# Mutating a nanobody against LYR motif-containing protein 9

Target, LYR motif-containing protein 9 from Percomorphaceae: MPPLPGAELIQTSVQLYRYLLRCCRQLPSAAMQQHYRHAIRQSYNSHSDEKDPERILLMINRAVADADWILEKFFCPGDLKKCL

Starting nanobody, numbered sequentially along the chain: QVQLQESGGGLVQAGGSLRLSCTASGRTDSIAAMGWFRQAPGKDREFVAAIGEFLGVTDNAGSVKGRFTISRDNAKNTVYLQMNSLKPEDTAVYYCAASLGRGRRRVEDYDYWGQGTQVTVSS

Backbone model:
């Protein structure tokens, strides 16, 4: 399952946080949603004061890559290439 | 750009444990994932484990699942591979790798590589 639409429009930490929470709601169980919501909040708190636009974009790239991997892992177990 | 330095390899008896470390330097904020690969003599380099840099999602090759654990220390730009219940077939040069993109399992998914550290597991 691909990430939700709008990833390419993310420019700020707050927009990234909201996007990741939307991806989190797609996970198949409440336990997974709670686990990854906690992880997303911890990661956001670690990066929320970053002001450099280049570093923000790099953070967004890393975060979207993880969200994509998590969604594919839970909706396309095994070979991720088959499910894109 | 990104430099990777592995450490922690060595000689160990079967059933033993080792912990490998990989420290990244340079443009480390560009890294999306870190991984471990290994290459035994006469074989192709094969995937061992990977960890995503933002959420810490891990992935392991089936051959090491339950025995090897990848982890990271966010403050030190360092990833670890804890290798337990080692077998002679785990003997290889272990390489740390860093990916800027989305793939996690293929050699082609990784953009930067360390020089490797030898792990030898004796019977």
């Amino acid at each position: 399952m691909p990430p939700l639409p709008g990833a390419e429009l993310i420019q700020t930490s707050v927009q990234l946080y909201r996007y990741l929470l939307r991806c989190c709601r797609q996970l198949p169980s409440a336990a997974m949603q709670q686990h990854y919501r906690h992880a997303i909040r911890q990661s956001y708190n670690s990066h929320s004061d970053e002001k450099d636009p280049e570093r923000i974009l790099l953070m967004i790239n890393r975060a979207v890559a993880d969200a994509d991997w998590i969604l594919e892992k839970f909706f396309c177990p095994g070979d991720l290439k088959k499910c894109l | 750009q990104v430099q990777l330095q592995e450490s922690g390899g060595g000689l160990v008896q079967a059933g033993g444990s080792l912990r490998l470390s990989c420290t990244a330097s340079g443009r480390t904020d560009s890294i999306a994932a870190m991984g471990w690969f290994r290459q035994a003599p006469g074989k192709d380099r094969e995937f061992v484990a990977a960890i995503g840099e933002f959420l810490g999602v891990t992935d392991n090759a089936g051959s090491v699942k339950g025995r090897f654990t990848i982890s990271r220390d966010n403050a030190k730009n360092t990833v670890y591979l804890q290798m337990n219940s080692l077998k002679p077939e785990d003997t290889a040069v272990y390489y740390c790798a860093a990916s800027l993109g989305r793939g996690r399992r293929r050699v082609e998914d990784y953009d930067y590589w360390g020089q490797g550290t030898q792990v030898t597991v004796s019977s």

All structures and binding outcomes here are computed predictions, not measurements.

## The CDR1 and CDR2 loops

Q: Round 1 makes F54Y in the binder's CDR2. What does an added hydroxyl do?

A: It gives a better predicted binder, which becomes the parent. The ring still lies against target L20, S43, M59, R62 and A63, but trades H47 for L16. Backbone hydrogen bonds to target S43 and D66 persist, so tyrosine's longer reach may be what helps.

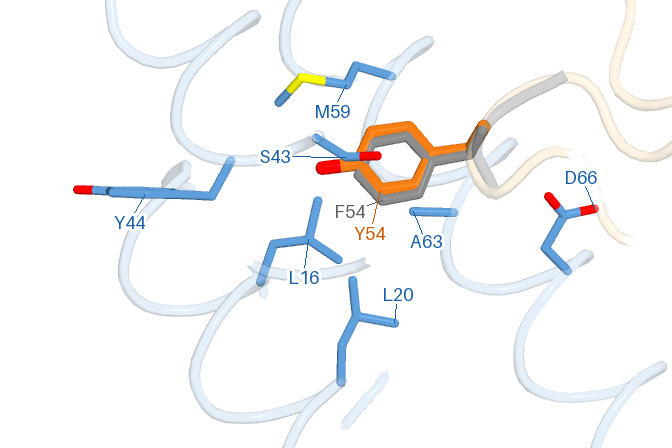
F54Y near target L16, L20 and S43, with the old side chain gray, the new one orange and target residues blue. In every panel, a dashed line is a polar contact in that particular model; the text goes by what most predictions agree on, which may be fewer bonds.

Q: How does A32N, in CDR1, fare in round 2?

A: Predicted binding is about the same, so the parent stays. Asparagine touches target A65 instead of R62, which binder I31 and E53 now contact. Binder R27 loses its salt bridge to target E54, perhaps offsetting those gains.

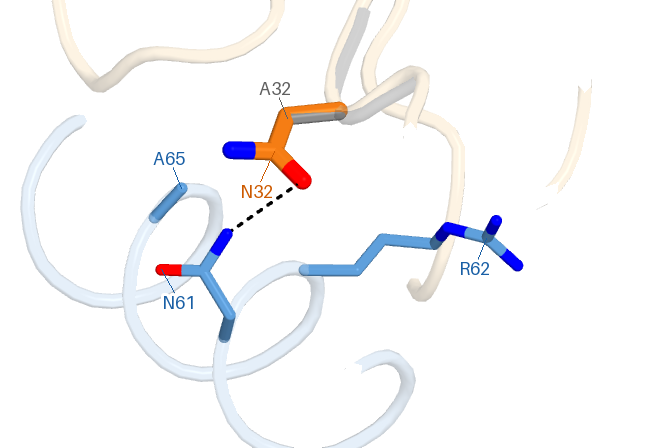
A32N beside target N61, R62 and A65.

Q: Round 3 replaces the ring with an acid, Y54E. What follows?

A: The variant is a comparable predicted binder, and Y54 stays. Glutamate forms hydrogen bonds with target S43 and H47 and a salt bridge with R62, but gives up L16, L20 and M59. Polar gains seem to balance hydrophobic losses.

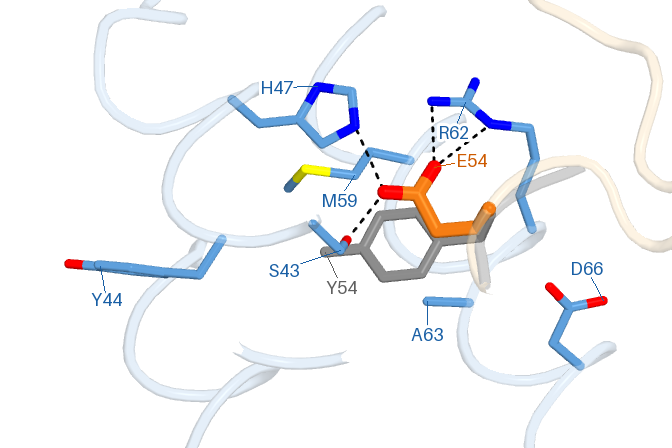
Y54E among target S43, H47 and R62.

Q: And the opposite charge, Y54R, in round 4?

A: This is expected to be a far weaker binder, with no reliable placement on the target. A long, positive side chain may sit badly beside target R62, where tyrosine lay.

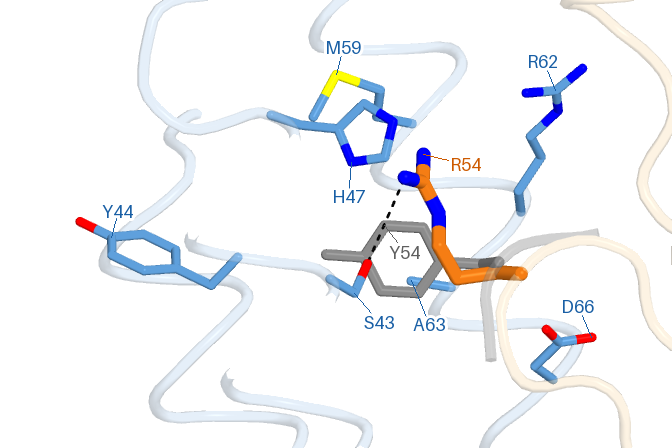
Y54R near target H47, R62 and D66.

Q: What does a larger hydrophobic group, A32I, do in round 5?

A: Expected binding hardly moves, and A32 stays. Isoleucine touches target R62 as alanine did. Binder T28, I31 and E53 gain contacts with that arginine, but binder R27 and R102 lose their salt bridges to target E54 and D68.

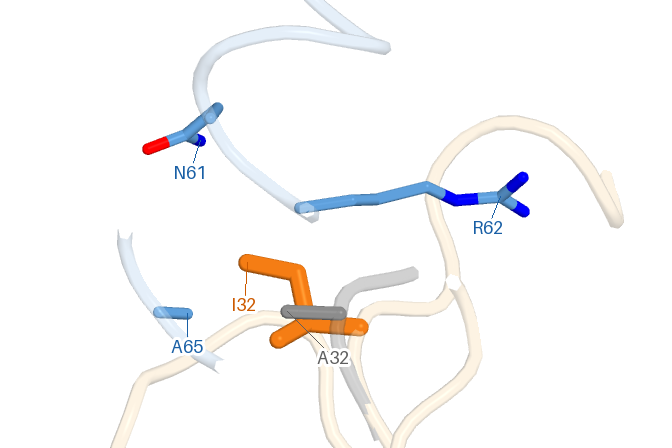
A32I beside target N61, R62 and A65.

Q: Round 6 changes both loops with A32K/Y54L. What happens?

A: The result is a much poorer predicted binder whose pose is uncertain. Lysine might repel target R62, and leucine might fill tyrosine's space badly, but their effects cannot be separated.

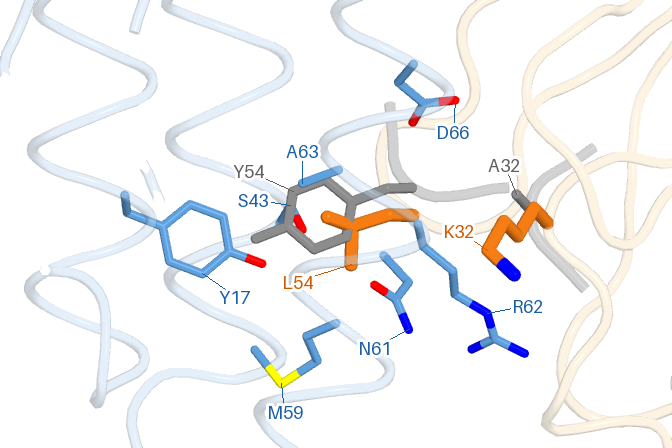
A32K/Y54L with target S43, N61 and R62.

Q: What about T58M, further along CDR2, in round 7?

A: It makes a similar predicted binder and is not kept. Both residues hydrogen-bond to target K73 through the backbone, which may explain why the side chain matters little.

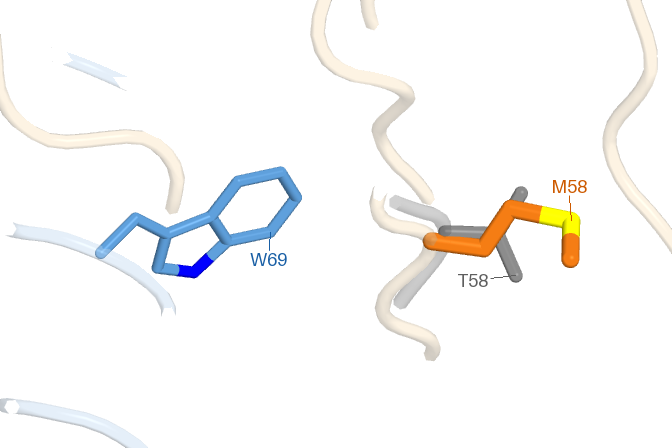
T58M near target W69.

Q: How does round 8's A32R/Y54T compare with the parent?

A: It is expected to be a far weaker binder, and no dependable pose emerges. Positive charge near target R62 could be responsible, as could losing the ring against target L16, L20 and M59.

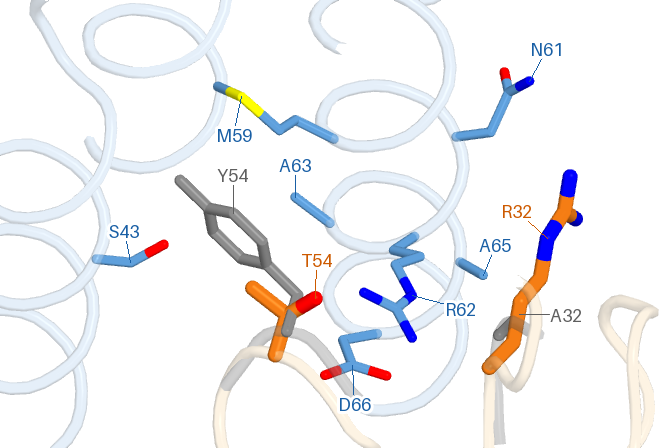
A32R/Y54T with target S43, R62 and A65.

Q: Round 9 puts a ring into CDR1 with D29Y. What is the effect?

A: Predicted binding is essentially unchanged, so D29 remains. Tyrosine keeps the contact with target L58 and adds R55, but the backbone hydrogen bond to R62 goes, apparently an even trade.

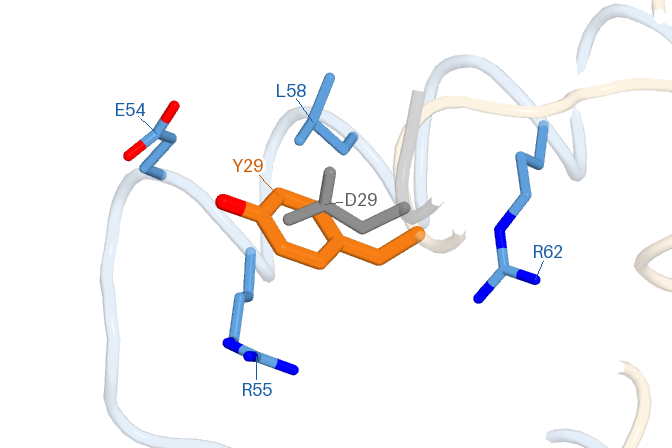
D29Y near target R55, L58 and R62.

Q: What comes of mutating CDR2 neighbours, Y54H/L55A, in round 10?

A: A poorer predicted binder results, without a trustworthy pose. The parent's L55 rests on target A39 and I40, which alanine may be too short to reach. Replacing tyrosine with the smaller histidine could also contribute.

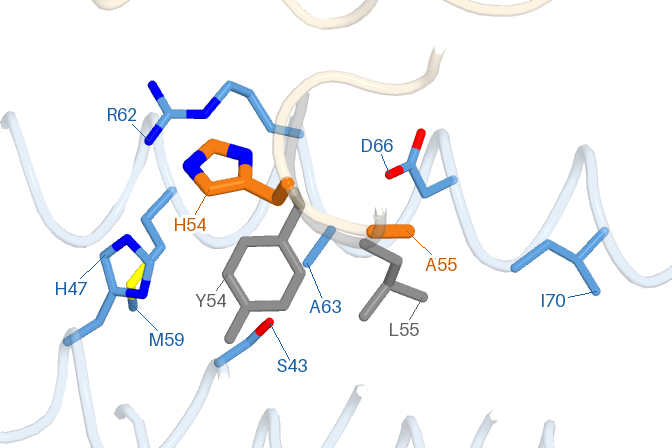
Y54H/L55A laid onto the parent's pose, near target S43, H47, D66 and I70.

## Around target R62 and W69

Q: Round 11 makes E53M/D59E in CDR2. Where does that lead?

A: It yields a better predicted binder and the new parent. Binder residue 53 only grazes target R62 and D66, before and after. Binder E59 keeps aspartate's contact with target W69 and adds a hydrogen bond to it, while binder R104 loses its salt bridge to target D66. The longer acid plausibly helps, though neither mutation is tested alone.

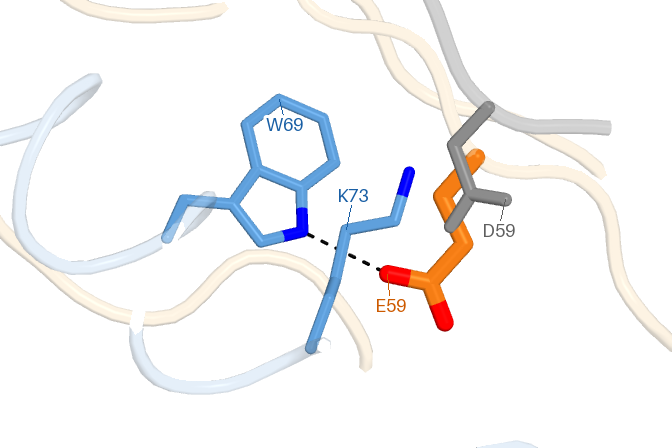
D59E beside target W69 and K73.

Q: What does Y54E do on this parent, in round 12?

A: Now it is expected to be a stronger binder, and it is carried forward. Glutamate again exchanges target L20 and M59 for hydrogen bonds to S43 and H47 and a salt bridge to R62. Binder L55 also reaches target I70. This parent's tyrosine already lacks the contact with target L16 and the backbone bond to S43, so there may be less to lose than in round 3.

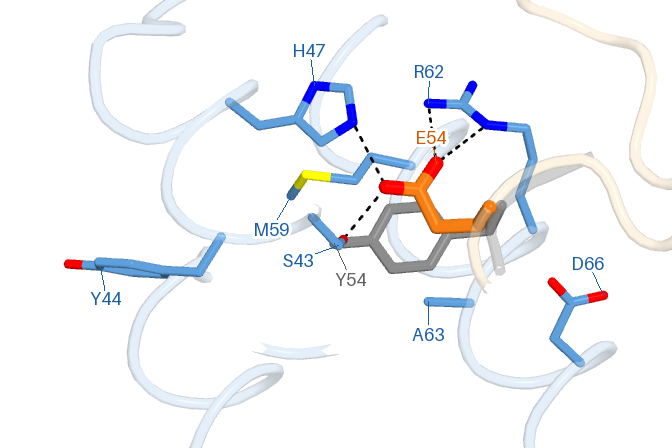
Y54E among target S43, H47 and R62.

Q: Round 13 returns to A32N. How does it do here?

A: It is an equivalent predicted binder and is set aside. Asparagine keeps alanine's contact with target R62 and adds A65, to no evident benefit.

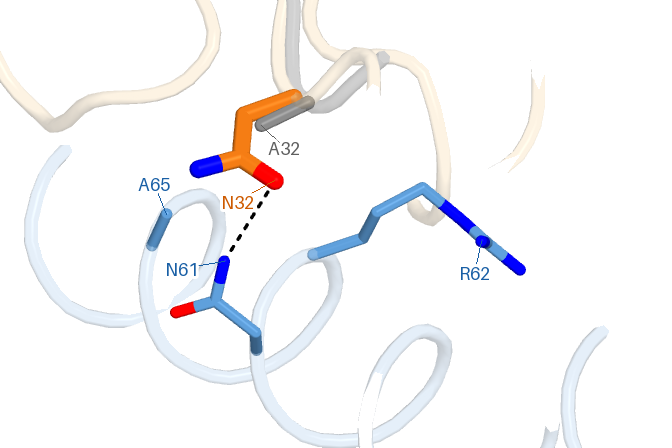
A32N beside target N61, R62 and A65.

Q: What if round 14 restores starting residues with E54F/E59D?

A: The variant is a far poorer predicted binder. Phenylalanine recovers target L20 and M59, and binder R104 again pairs with target D66. However, the side-chain hydrogen bonds to target S43, H47 and W69 vanish, along with the salt bridge to R62. Together these polar contacts seem worth more than what replaces them.

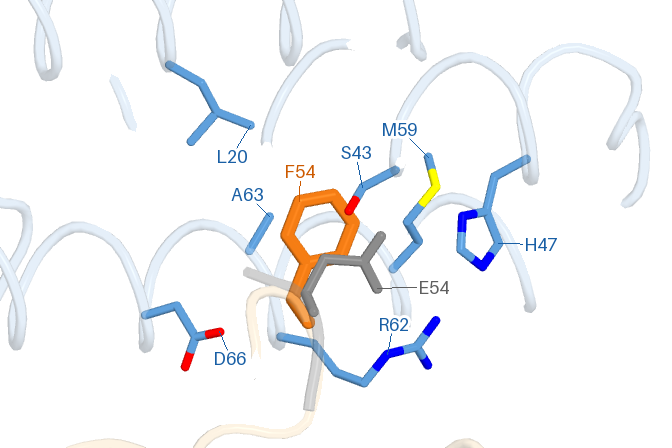
E54F among target L20, S43, M59 and R62.

Q: Round 15 pairs CDR1 and CDR2 mutations in I31F/E59L. What is the verdict?

A: A much weaker binder is expected. Binder residue 31 only brushes target R62 either way. Leucine still lies against target W69 but cannot make glutamate's hydrogen bond. That loss is a likely cause, although I31F cannot be excluded.

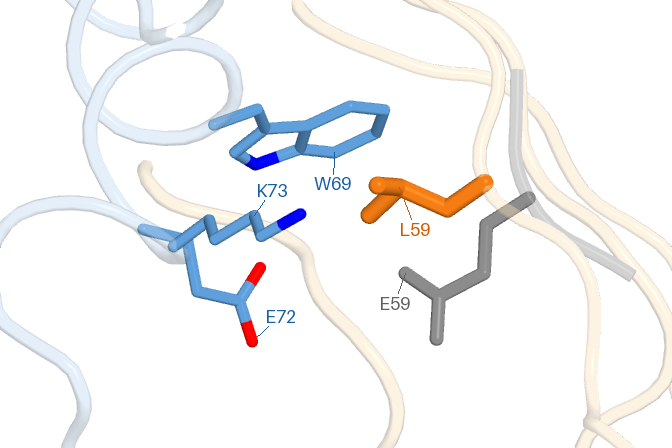
E59L near target W69, E72 and K73.

Q: And leucines in CDR2, E54L/V57L, in round 16?

A: They give a far poorer predicted binder that cannot be placed with confidence. Leucine cannot reproduce glutamate's polar bonds to target S43, H47 and R62. Binder L57 may also crowd the spot where valine meets target D66, W69 and I70.

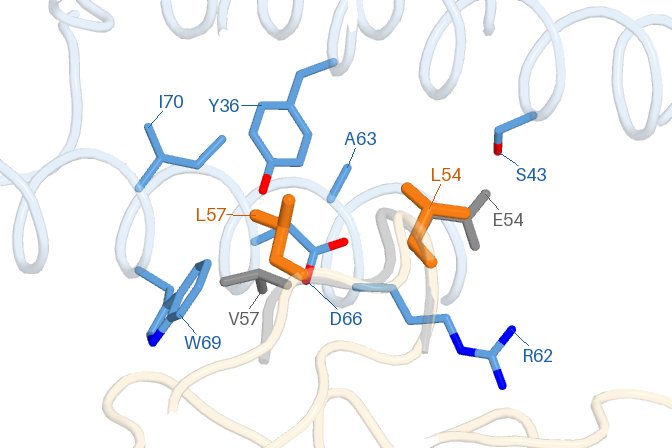
E54L/V57L with target S43, R62, W69 and I70.

## Along the target helix from N61 to E72

Q: Round 17 combines CDR1 and CDR3 mutations, A32N/R104K. What results?

A: This is a better predicted binder and becomes the parent. Binder N32 keeps the contact with target R62, adds A65 and hydrogen-bonds to N61. Binder K104 lies against target W69 as arginine did and gains a salt bridge to E72. Since A32N alone changes little on the same parent, R104K appears to matter, by itself or together with it.

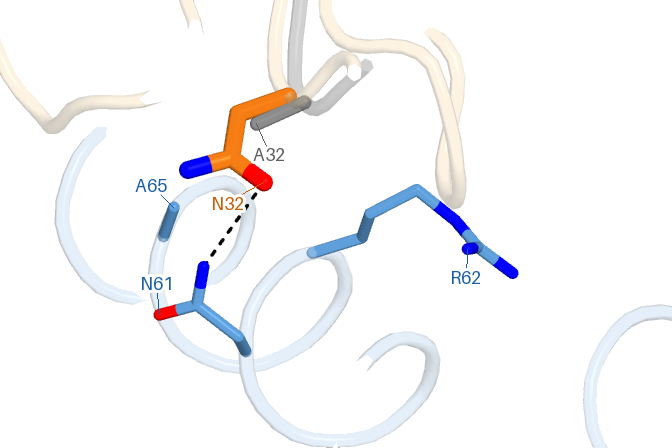
A32N beside target N61, R62 and A65.

Q: What does an aromatic ring in CDR2, A50F, bring in round 18?

A: The variant is expected to be a weaker binder, so A50 stays. Either residue touches target W69. Binder V57 gains target Y36, and binder K104 bonds to the backbone of target A65, but binder L55 and R102 lose contact with target I70 and A65, respectively. The bulky ring may shift its neighbours.

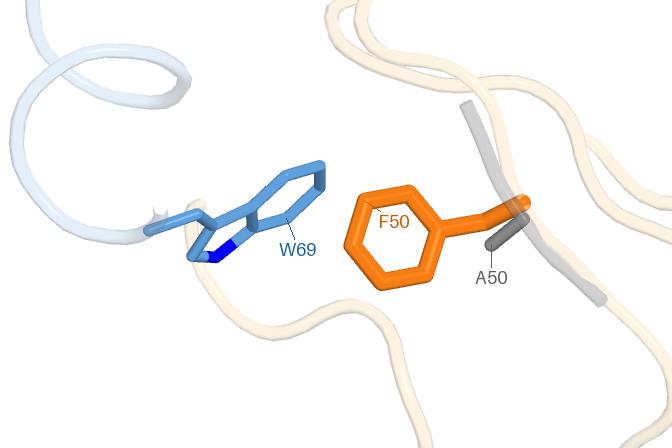
A50F beside target W69.

## The whole interface

The best design comes from round 17. It carries A32N/E53M/F54E/D59E/R104K and is a far better predicted binder than the start, with a confidently modelled interface.

Its sequence: QVQLQESGGGLVQAGGSLRLSCTASGRTDSINAMGWFRQAPGKDREFVAAIGMELGVTENAGSVKGRFTISRDNAKNTVYLQMNSLKPEDTAVYYCAASLGRGKRRVEDYDYWGQGTQVTVSS

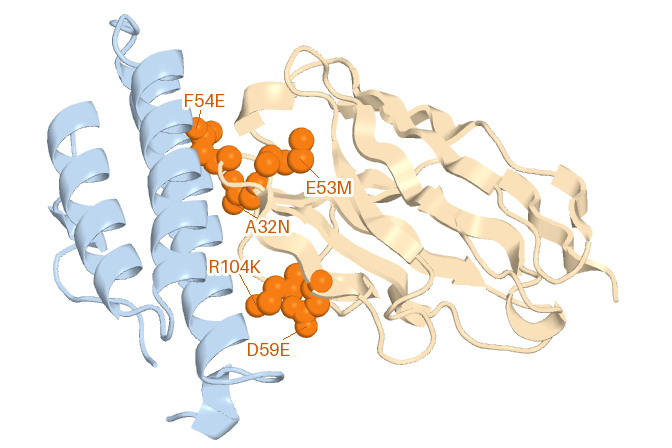
The final complex, with the target pale blue, the binder pale orange and side chains that differ from the start as orange spheres.

The predictions favor a binder whose CDR2 carries the interface with well-placed acids. Glutamate at binder position 54 engages target S43, H47 and R62, and outperforms tyrosine once binder M53 and E59 are present. Glutamate at binder position 59 hydrogen-bonds to target W69. Between them, the binder's hydrophobic L55 and V57 cover target A39, I40, W69 and I70.

Around this core, the favored design matches charges: binder R27, D29, R102 and K104 pair with target E54, R55, D68 and E72, respectively. Binder N32 adds a neutral hydrogen-bonding group beside target N61, while binder positions 29 and 58 tolerate the substitutions tried.

On the binder, the predictions disfavor arginine at 54 and a bulky ring at 50. Paired mutations argue, less certainly, against positive charge at 32, against leucine, threonine or histidine at 54, and against alanine at 55 or leucine at 57 or 59.